Substitutions in a minibinder against an Lrp/AsnC family regulator

The starting design was a 94-residue helical minibinder that laid its second and third helices against an Lrp/AsnC family transcriptional regulator from the TACK group. All structures and binding outcomes described here were predicted by computation, and none came from an experiment.

Target sequence: MEKSVQKYLVMIKLSPNMAAKLYEPLMQFNEEPMNGVKLEEAYQVFGQWDFAVLFQADTNANALHFVSDKLRLIEGVTETYTIPLAPIKHYHK

Starting binder sequence: GREEFARKLRALQALVDELGGEAAPFLEALKTMTADEILADSDAFAVHAKAKFQEMIDNEDDDDVKDEIRLGWLRAMTDFDNKVLNLLRERRRR

Computed backbone of the complex, before any changes:
């Protein structure tokens, strides 16, 4: 497990008919939306969830702070599910 | 072999259960705290849990067992983090 950086995947669900609103706020996030958090990639998904965001955080608290105070404040976000990740294999870049 | 692997998985399950038992009253205590206090105290618990799993990994030579330990940590931390986030959401709605 890495000592100073932890990766997370957060799944995001929107209220019905609100998907367009999430695109604009997600597109406006800086790569470093707050101290200690770095966004890697965001995905639109199909199914039970609507979006997924891959990010790094220097502490678990900063990861939760980002989800609680940045992602969940976006209008239309009704649910999030945050998954800490541990790399088990790194494919070539 | 098989008996040794099963014994190690039972030890892992015992750690997961211990941390779950610690987390329950800890999460209950967070319900009366501010958002900043919830974040700070939850981080201390996350550090504590990670150290326990890391110690188990460091003492293990079998890569398959190490993988099981990592999965146990990921499962425990996923559950904990989302419970903390639910408390933070309830704090905001108030």
């Amino acid at each position: 497990m890495e000592k100073s950086v932890q990766k997370y995947l957060v799944m995001i669900k929107l209220s019905p008919n609100m998907a367009a609103k999430l695109y604009e706020p997600l597109m406006q996030f800086n790569e470093e939306p707050m101290n200690g958090v770095k966004l890697e990639e965001a995905y639109q998904v199909f199914g039970q969830w609507d979006f997924a965001v891959l990010f790094q955080a220097d502490t678990n608290a900063n990861a939760l702070h980002f989800v609680s105070d940045k992602l969940r404040l976006i209008e239309g976000v009704t649910e999030t599910y945050t998954i800490p990740l541990a790399p088990i294999k790194h494919y070539h870049k | 072999g098989r008996e040794e692997f099963a014994r190690k998985l039972r030890a892992l399950q015992a750690l997961v259960d211990e941390l779950g038992g610690e987390a329950a009253p800890f999460l209950e205590a967070l319900k009366t705290m501010t958002a900043d206090e919830i974040l700070a105290d939850s981080d201390a618990f996350a550090v504590h849990a990670k150290a326990k799993f890391q110690e188990m990994i460091d003492n293990e030579d079998d890569d398959d067992v190490k993988d099981e330990i990592r999965l146990g940590w990921l499962r425990a931390m996923t559950d904990f983090d989302n419970k903390v986030l639910n408390l933070l959401r309830e704090r905001r709605r108030r």

From binder helix 2, Leu39, Asp43 and Ala46 met the target helix that begins at Asn60, while the binder's Lys50 and Gln54 lay by the target's N-terminus. Helix 3 ran across the target's Tyr81 to Ala86 stretch and along the helical face bearing target Leu64, Ser68, Asp69 and Arg72. Each design below was made from the best one so far, called the working design, and compared with it. Substitutions always refer to the binder.

The first design carried R92M. Arg92, near the end of binder helix 3, had hydrogen-bonded to target Ser68 and formed a salt bridge with target Asp69. Computed binding went down. Methionine only grazed those two residues, and the likely problem was that it offered length without the charge or hydrogen-bond donors that this polar patch could use.

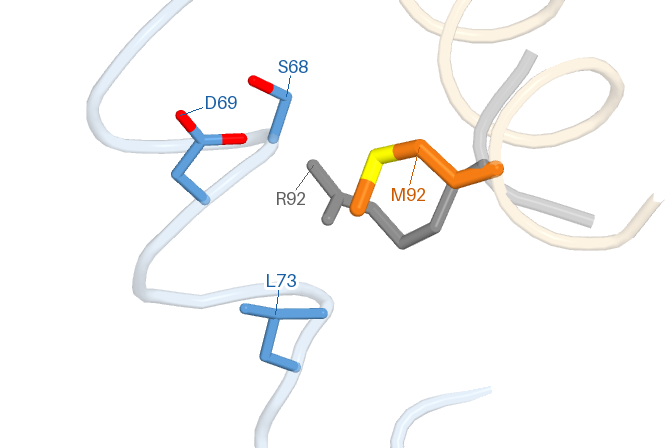
R92M is shown with the old side chain in gray, the new one in orange, and target Ser68, Asp69 and Leu73 in blue. These views use one predicted model apiece and draw its polar contacts as dashes; the text follows the consensus of the predictions, so the two can differ.

Q54T shortened a helix 2 glutamine that had rested against target Met1. The substitution was predicted to be neutral and was not kept. Threonine hardly reached Met1, and binder Trp73 also lost its contact with target Gln6, which suggested that neither contact counted for much in this design.

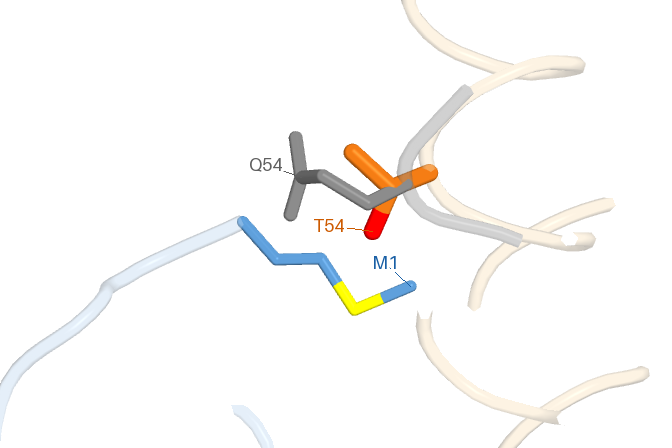
Q54T is shown beside target Met1.

L85S changed a helix 3 leucine that had nestled against target Leu64, Val67 and Ser68, with its backbone hydrogen-bonded to target Arg72. This was predicted to impair binding severely. No reliable bound arrangement emerged, so the new contacts could not be read. Small, polar serine probably left a largely hydrophobic patch on the target helix uncovered.

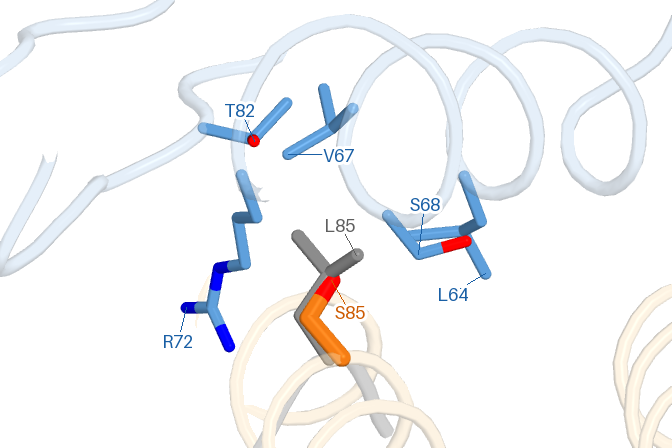
L85S is shown among target Leu64, Val67, Ser68, Arg72 and Thr82.

Next came D81N, also in helix 3, where the aspartate had made a hydrogen bond to target Asn60 and leaned on target Leu64. It was predicted to be deleterious, and the binder's placement became uncertain. Asparagine is almost the same size as aspartate, so the loss may have come from removing the charge or from turning one hydrogen-bond acceptor into a donor.

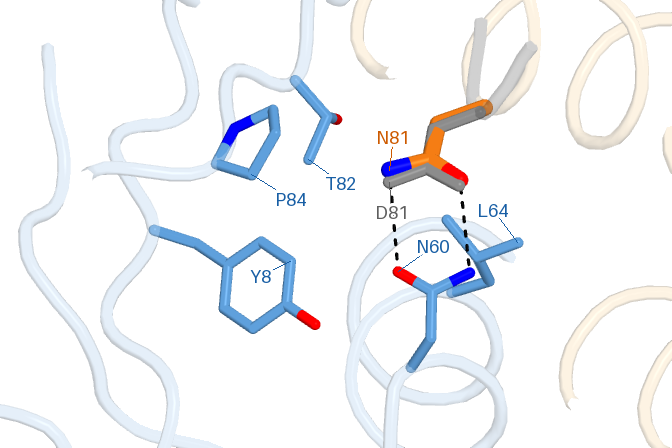
D81N is shown with target Tyr8, Asn60, Leu64, Thr82 and Pro84.

D43P replaced the helix 2 aspartate that had hydrogen-bonded to the backbone of target Asn60 and Ala61 while touching Ala61. Computed binding fell sharply, with no dependable model of the complex. The first turn of a helix exposes backbone NH groups, which suit a carboxylate well. Proline could not have accepted those bonds from the target, and it may also have distorted the binder's own helix.

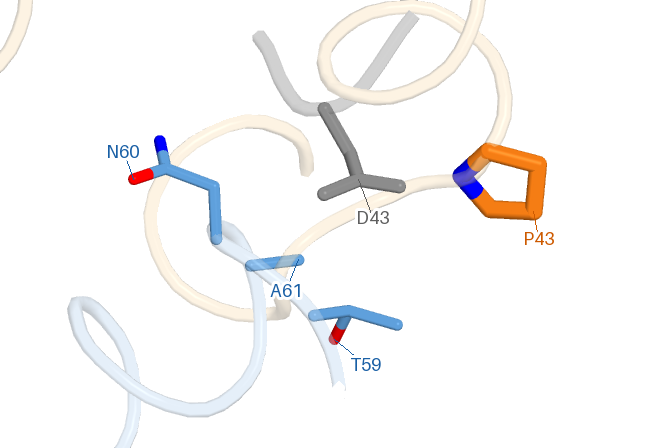
D43P is overlaid on the earlier design's pose, next to target Thr59, Asn60 and Ala61.

One design combined M77R, L85I and L88Y along helix 3. Binder Met77 had only brushed target Asn60 and Pro84, binder Leu85 had covered target Leu64, Val67 and Ser68, and binder Leu88 had rested on target Ser68. The set was predicted to be strongly deleterious, and the binder could not be placed with confidence. A partly buried charge, an altered branch point or a bulky ring could each have spoiled the fit, but their effects could not be separated.

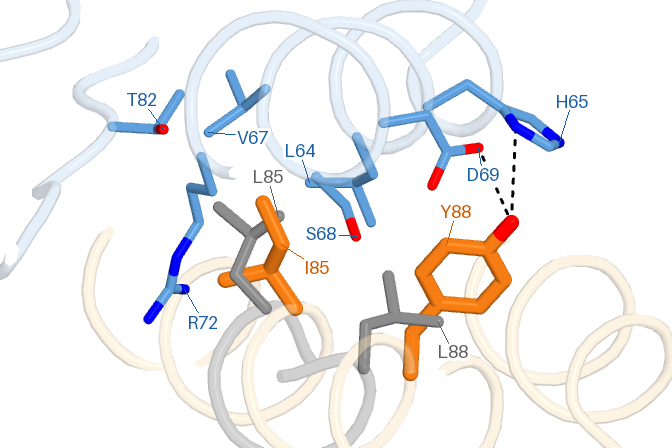
L85I and L88Y are shown with target residues including Leu64, His65, Val67, Ser68 and Arg72.

W73F put a smaller aromatic ring in place of the helix 3 tryptophan that had touched target Met1 and Gln6. The change was predicted to impair binding. The resulting geometry was too uncertain to interpret, though phenylalanine plausibly lacked the reach and surface area of the indole.

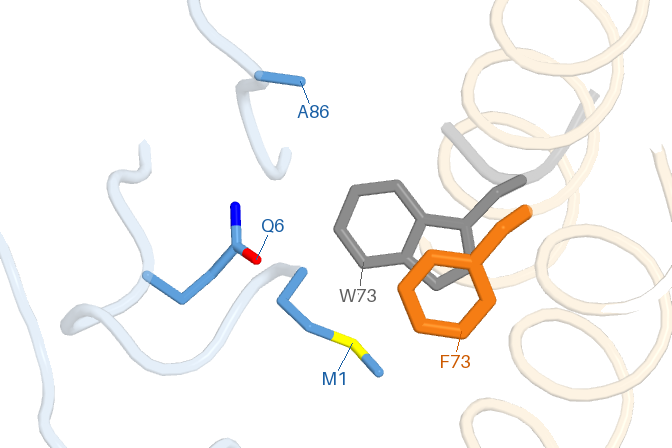
W73F is shown near target Met1, Gln6 and Ala86.

L88T altered just the helix 3 leucine lying over target Ser68. Computed binding went down steeply, and no trustworthy pose was found. That contact alone hardly explained so large a loss. Threonine is shorter, more polar and less comfortable in a helix, so it may have weakened both the packing and the helix presenting it.

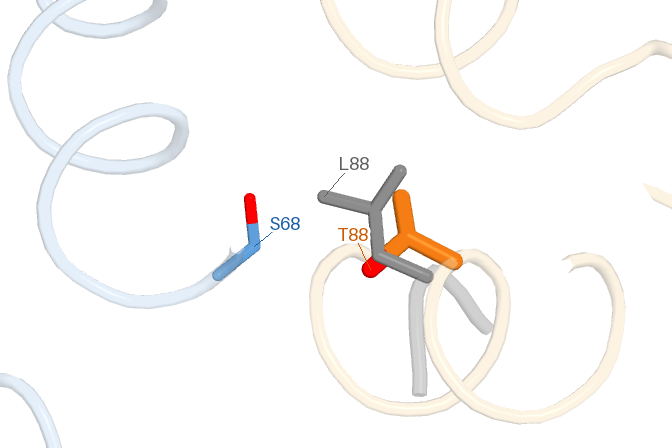
L88T is shown opposite target Ser68.

D43M returned to the binder aspartate that had bonded to the backbone of target Asn60 and Ala61. It was predicted to be highly deleterious, again without a credible bound arrangement. Methionine sits well in helices, so helix distortion was a poor explanation here. What methionine and proline shared was the loss of the carboxylate, which pointed to capping of the target helix as this position's job.

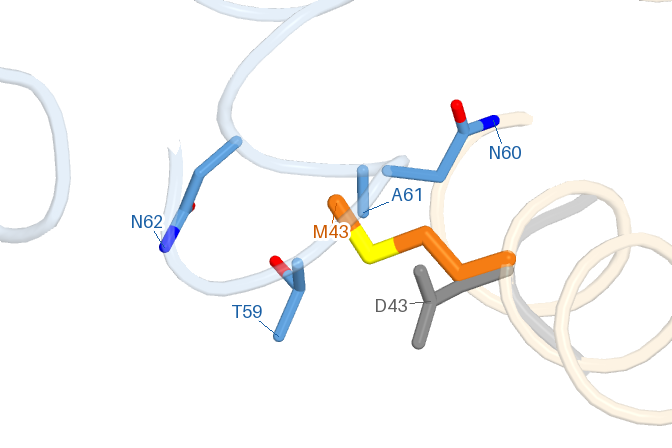
D43M is overlaid on the earlier design's pose, with target Thr59, Asn60, Ala61 and Asn62.

L74V, still made on the starting sequence, trimmed a helix 3 leucine that had pressed against target Pro84, Leu85 and Ala86. Computed binding went up by a large margin, and this became the working design. Valine touched only target Ala86, but contacts appeared elsewhere: binder Lys50 hydrogen-bonded to target Gln6, binder Asp67 met target Ile88, and binder Arg70 met target Ala86. The shorter side chain probably let this end of the binder settle more snugly against the target loop.

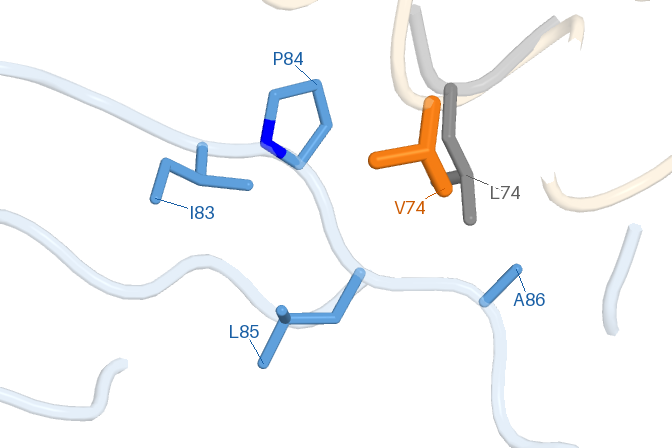
L74V is shown against target Ile83, Pro84, Leu85 and Ala86.

V74Y then exchanged that valine, with its contact to target Ala86, for tyrosine. The substitution was predicted to impair binding greatly, so valine stayed. Tyrosine hydrogen-bonded to target Gln6 and lay on target Pro84 and Ala86, while binder Met77 gained contacts with target Tyr8, Asn60 and Pro84. However, binder Asp43 lost its bond to the backbone of target Asn60, binder Ala46 came away from that residue, and binder Lys50 lost its bond to Gln6. The ring seemed to have made its own contacts at the expense of helix 2's seating.

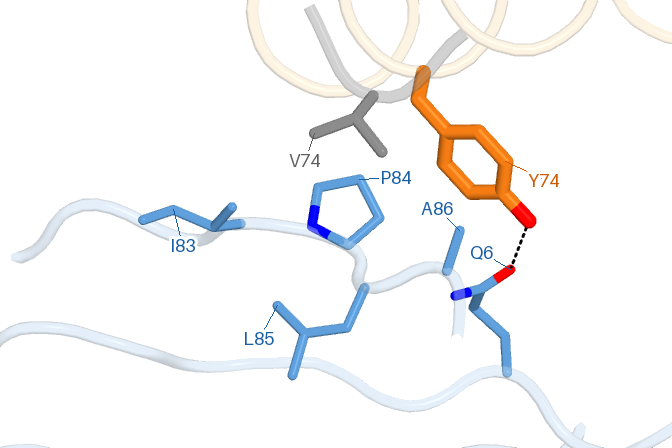
V74Y is shown with target Gln6 and the stretch from Ile83 to Ala86.

N86D added a negative charge on helix 3, where the asparagine had made only glancing contact with target Arg72. Computed binding stayed about level, and the working design was unchanged. The aspartate also remained at the fringe of Arg72, apparently without pairing closely enough to matter.

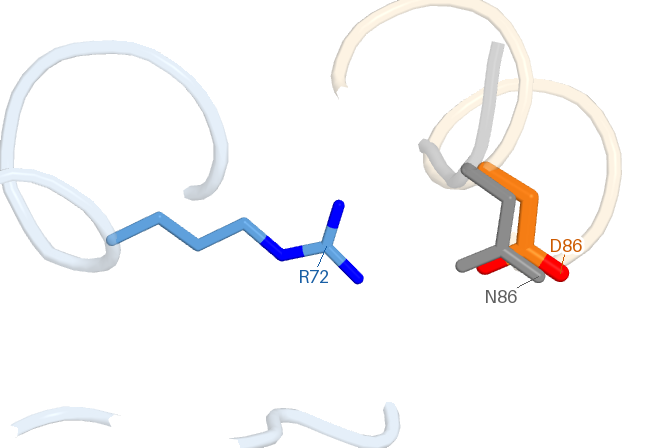
N86D is shown beside target Arg72.

A35R lengthened a helix 2 alanine that had no consistent contact with the target. It was predicted to be neutral and was set aside. The arginine formed a hydrogen bond to target Ser68 and a salt bridge to target Asp69. Meanwhile binder Arg92 picked up target Leu73, and binder Trp73 lost target Met1. Exposed polar contacts can cost about as much in displaced water and lost flexibility as they return, which may have happened here.

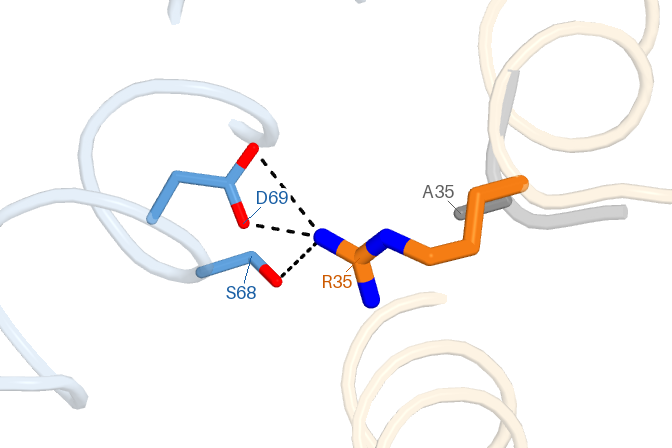
A35R is shown with target Ser68 and Asp69.

Another design brought A35R, N86D and R89D together. Binder Ala35 had stood clear of the target, binder Asn86 had skimmed target Arg72, and binder Arg89 had held its positive charge close to that same arginine. The combination was predicted to improve binding, and all three substitutions entered the working design. Binder Asp86 and Asp89 both formed salt bridges with target Arg72, binder Arg35 paired with target Asp69, and binder Arg92 gained contact with target Leu73. Replacing repulsion with attraction around Arg72 was a likely reason. R89D was never tried alone, however, so the gain belonged to the set, even though its other two members had been neutral singly.

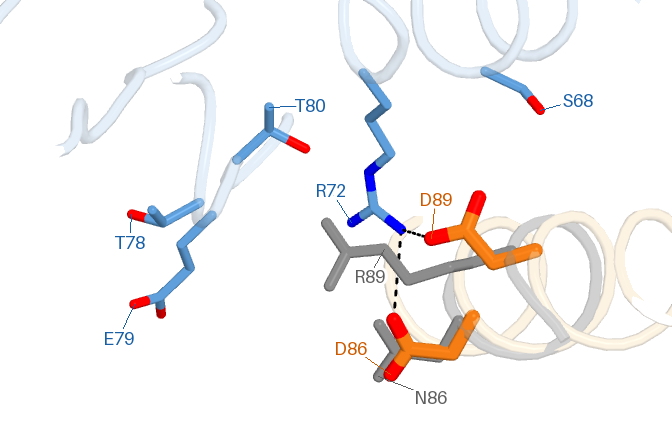
R89D and N86D are shown with target Ser68, Arg72, Thr78, Glu79 and Thr80.

R91A removed an arginine near the end of helix 3 that had made no lasting contact with the target. This was predicted to be beneficial and was carried forward. Alanine made no such contact either, so the contacts did not explain the gain. An effect on the binder's overall charge or its helix was possible.

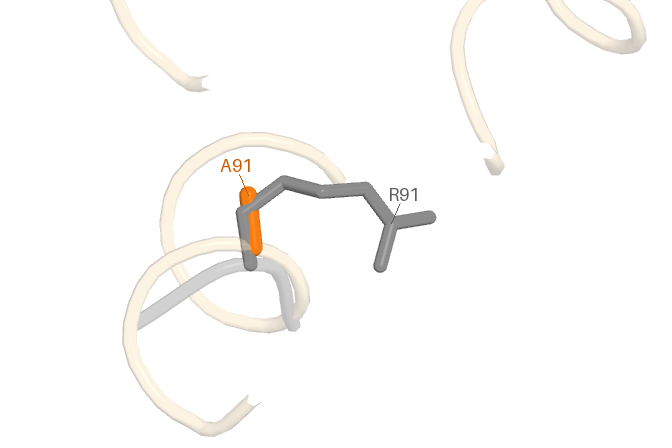
R91A is shown with no target residue near enough to be drawn.

W73L revisited the binder tryptophan, which in the working design now spanned target Gln6, Pro84 and Ala86. Computed binding dropped. Leucine kept no regular contact with the target, suggesting that hydrophobic character was not enough without the size to bridge the gap.

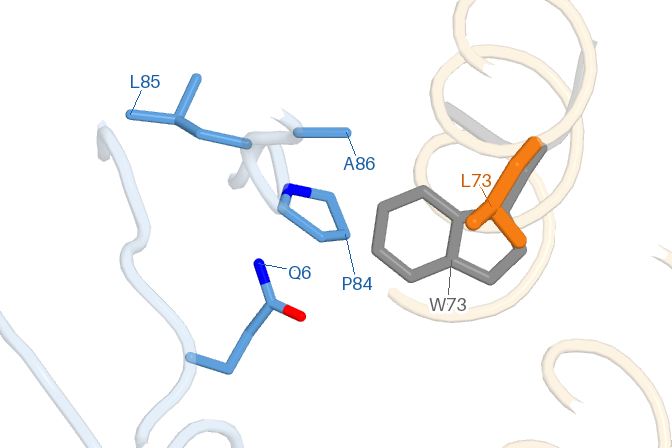
W73L is shown with target Gln6, Pro84, Leu85 and Ala86.

A14E placed a glutamate in helix 1, at an alanine that had sat away from the interface. The effect was predicted to be neutral, and the substitution was not retained. Glutamate likewise stayed off the target. Binder Asp67 lost its contact with target Ile88, apparently at little cost.

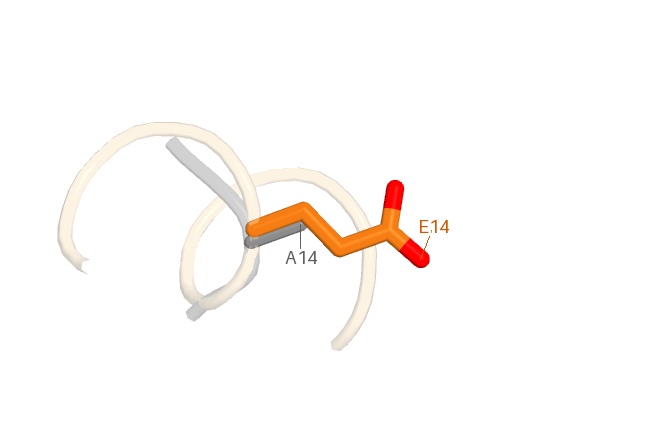
A14E is shown on the binder, with no target residue within drawing range.

T78S took a methyl group from the helix 3 threonine that had touched target Tyr81 and Ile83. Computed binding was essentially unchanged, and threonine remained. Serine kept the contact with Tyr81 and gave up the one with Ile83, so the methyl group probably contributed little.

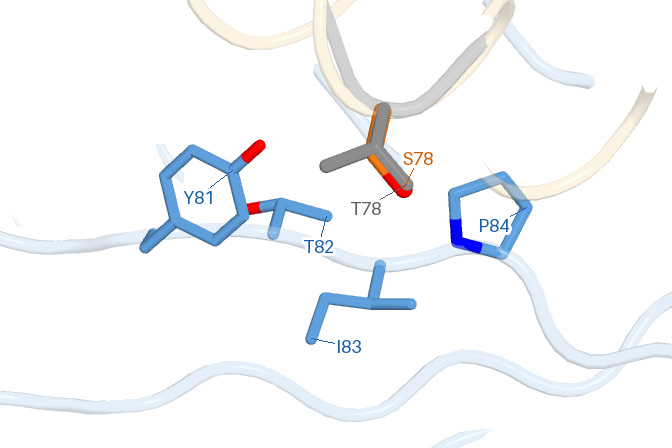
T78S is shown against target Tyr81, Thr82, Ile83 and Pro84.

W73I put isoleucine in place of the tryptophan lying across target Gln6, Pro84 and Ala86. It was predicted to be deleterious. Isoleucine had no steady hold on the target, and although binder Met77 gained contact with target Pro84, binder Asp67 lost target Ile88. With phenylalanine, leucine and isoleucine all falling short, the breadth of the indole was the likeliest thing missing.

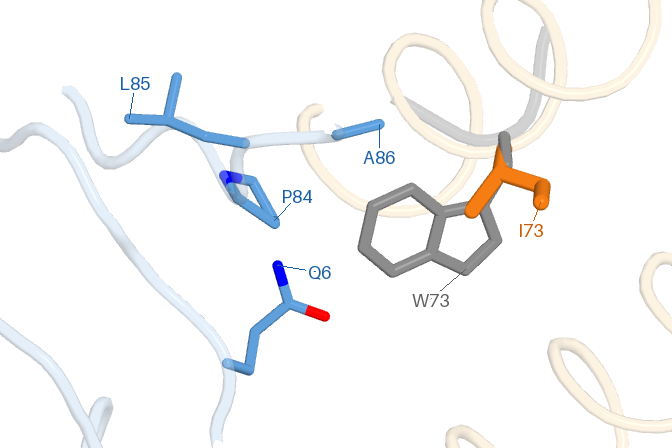
W73I is shown with target Gln6, Pro84, Leu85 and Ala86.

The best design overall was the one carrying A35R, L74V, N86D, R89D and R91A. Its computed binding was far above that of the start, and its interface was predicted with confidence.

Final binder sequence: GREEFARKLRALQALVDELGGEAAPFLEALKTMTRDEILADSDAFAVHAKAKFQEMIDNEDDDDVKDEIRLGWVRAMTDFDNKVLDLLDEARRR

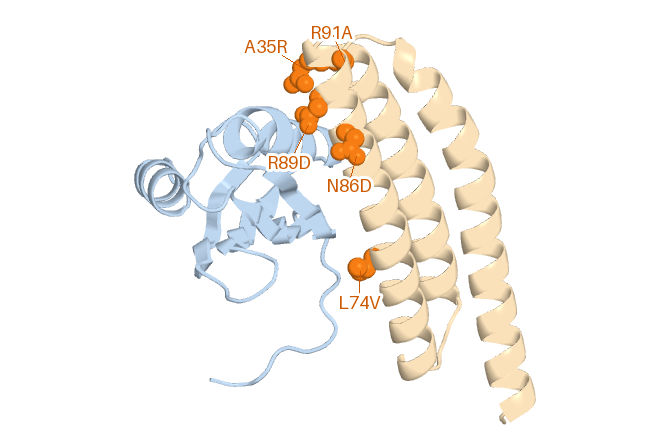
The final complex is shown with the target in pale blue, the binder in pale orange, and side chains that differ from the start as orange spheres.

Against this target, the predictions favored a hydrophobic center held between precise polar contacts. Binder Leu85 and Leu88 covered the target helix around Leu64, Val67 and Ser68, alongside binder Leu39 and Val84, which were never varied. Aspartate was preferred at binder position 43, facing the backbone of target Asn60 and Ala61, and at position 81, bonding to target Asn60. Near target Pro84 and Ala86, the favored pairing was a broad tryptophan at binder position 73 with a compact valine at 74. At the other end, the predictions favored matched charges as a group, with binder Asp86 and Asp89 facing target Arg72 and binder Arg35 and Arg92 facing target Asp69. Alanine was preferred to arginine at binder position 91, for reasons that remained unclear.

Binder positions 14, 54 and 78 tolerated the substitutions tried. The changes to avoid, by these predictions, were small polar residues at 85 or 88, loss of the carboxylate at 43 or 81, a smaller side chain at 73, a bulky one at 74, and an uncharged one at 92. A positive charge next to target Arg72 was probably unfavorable as well.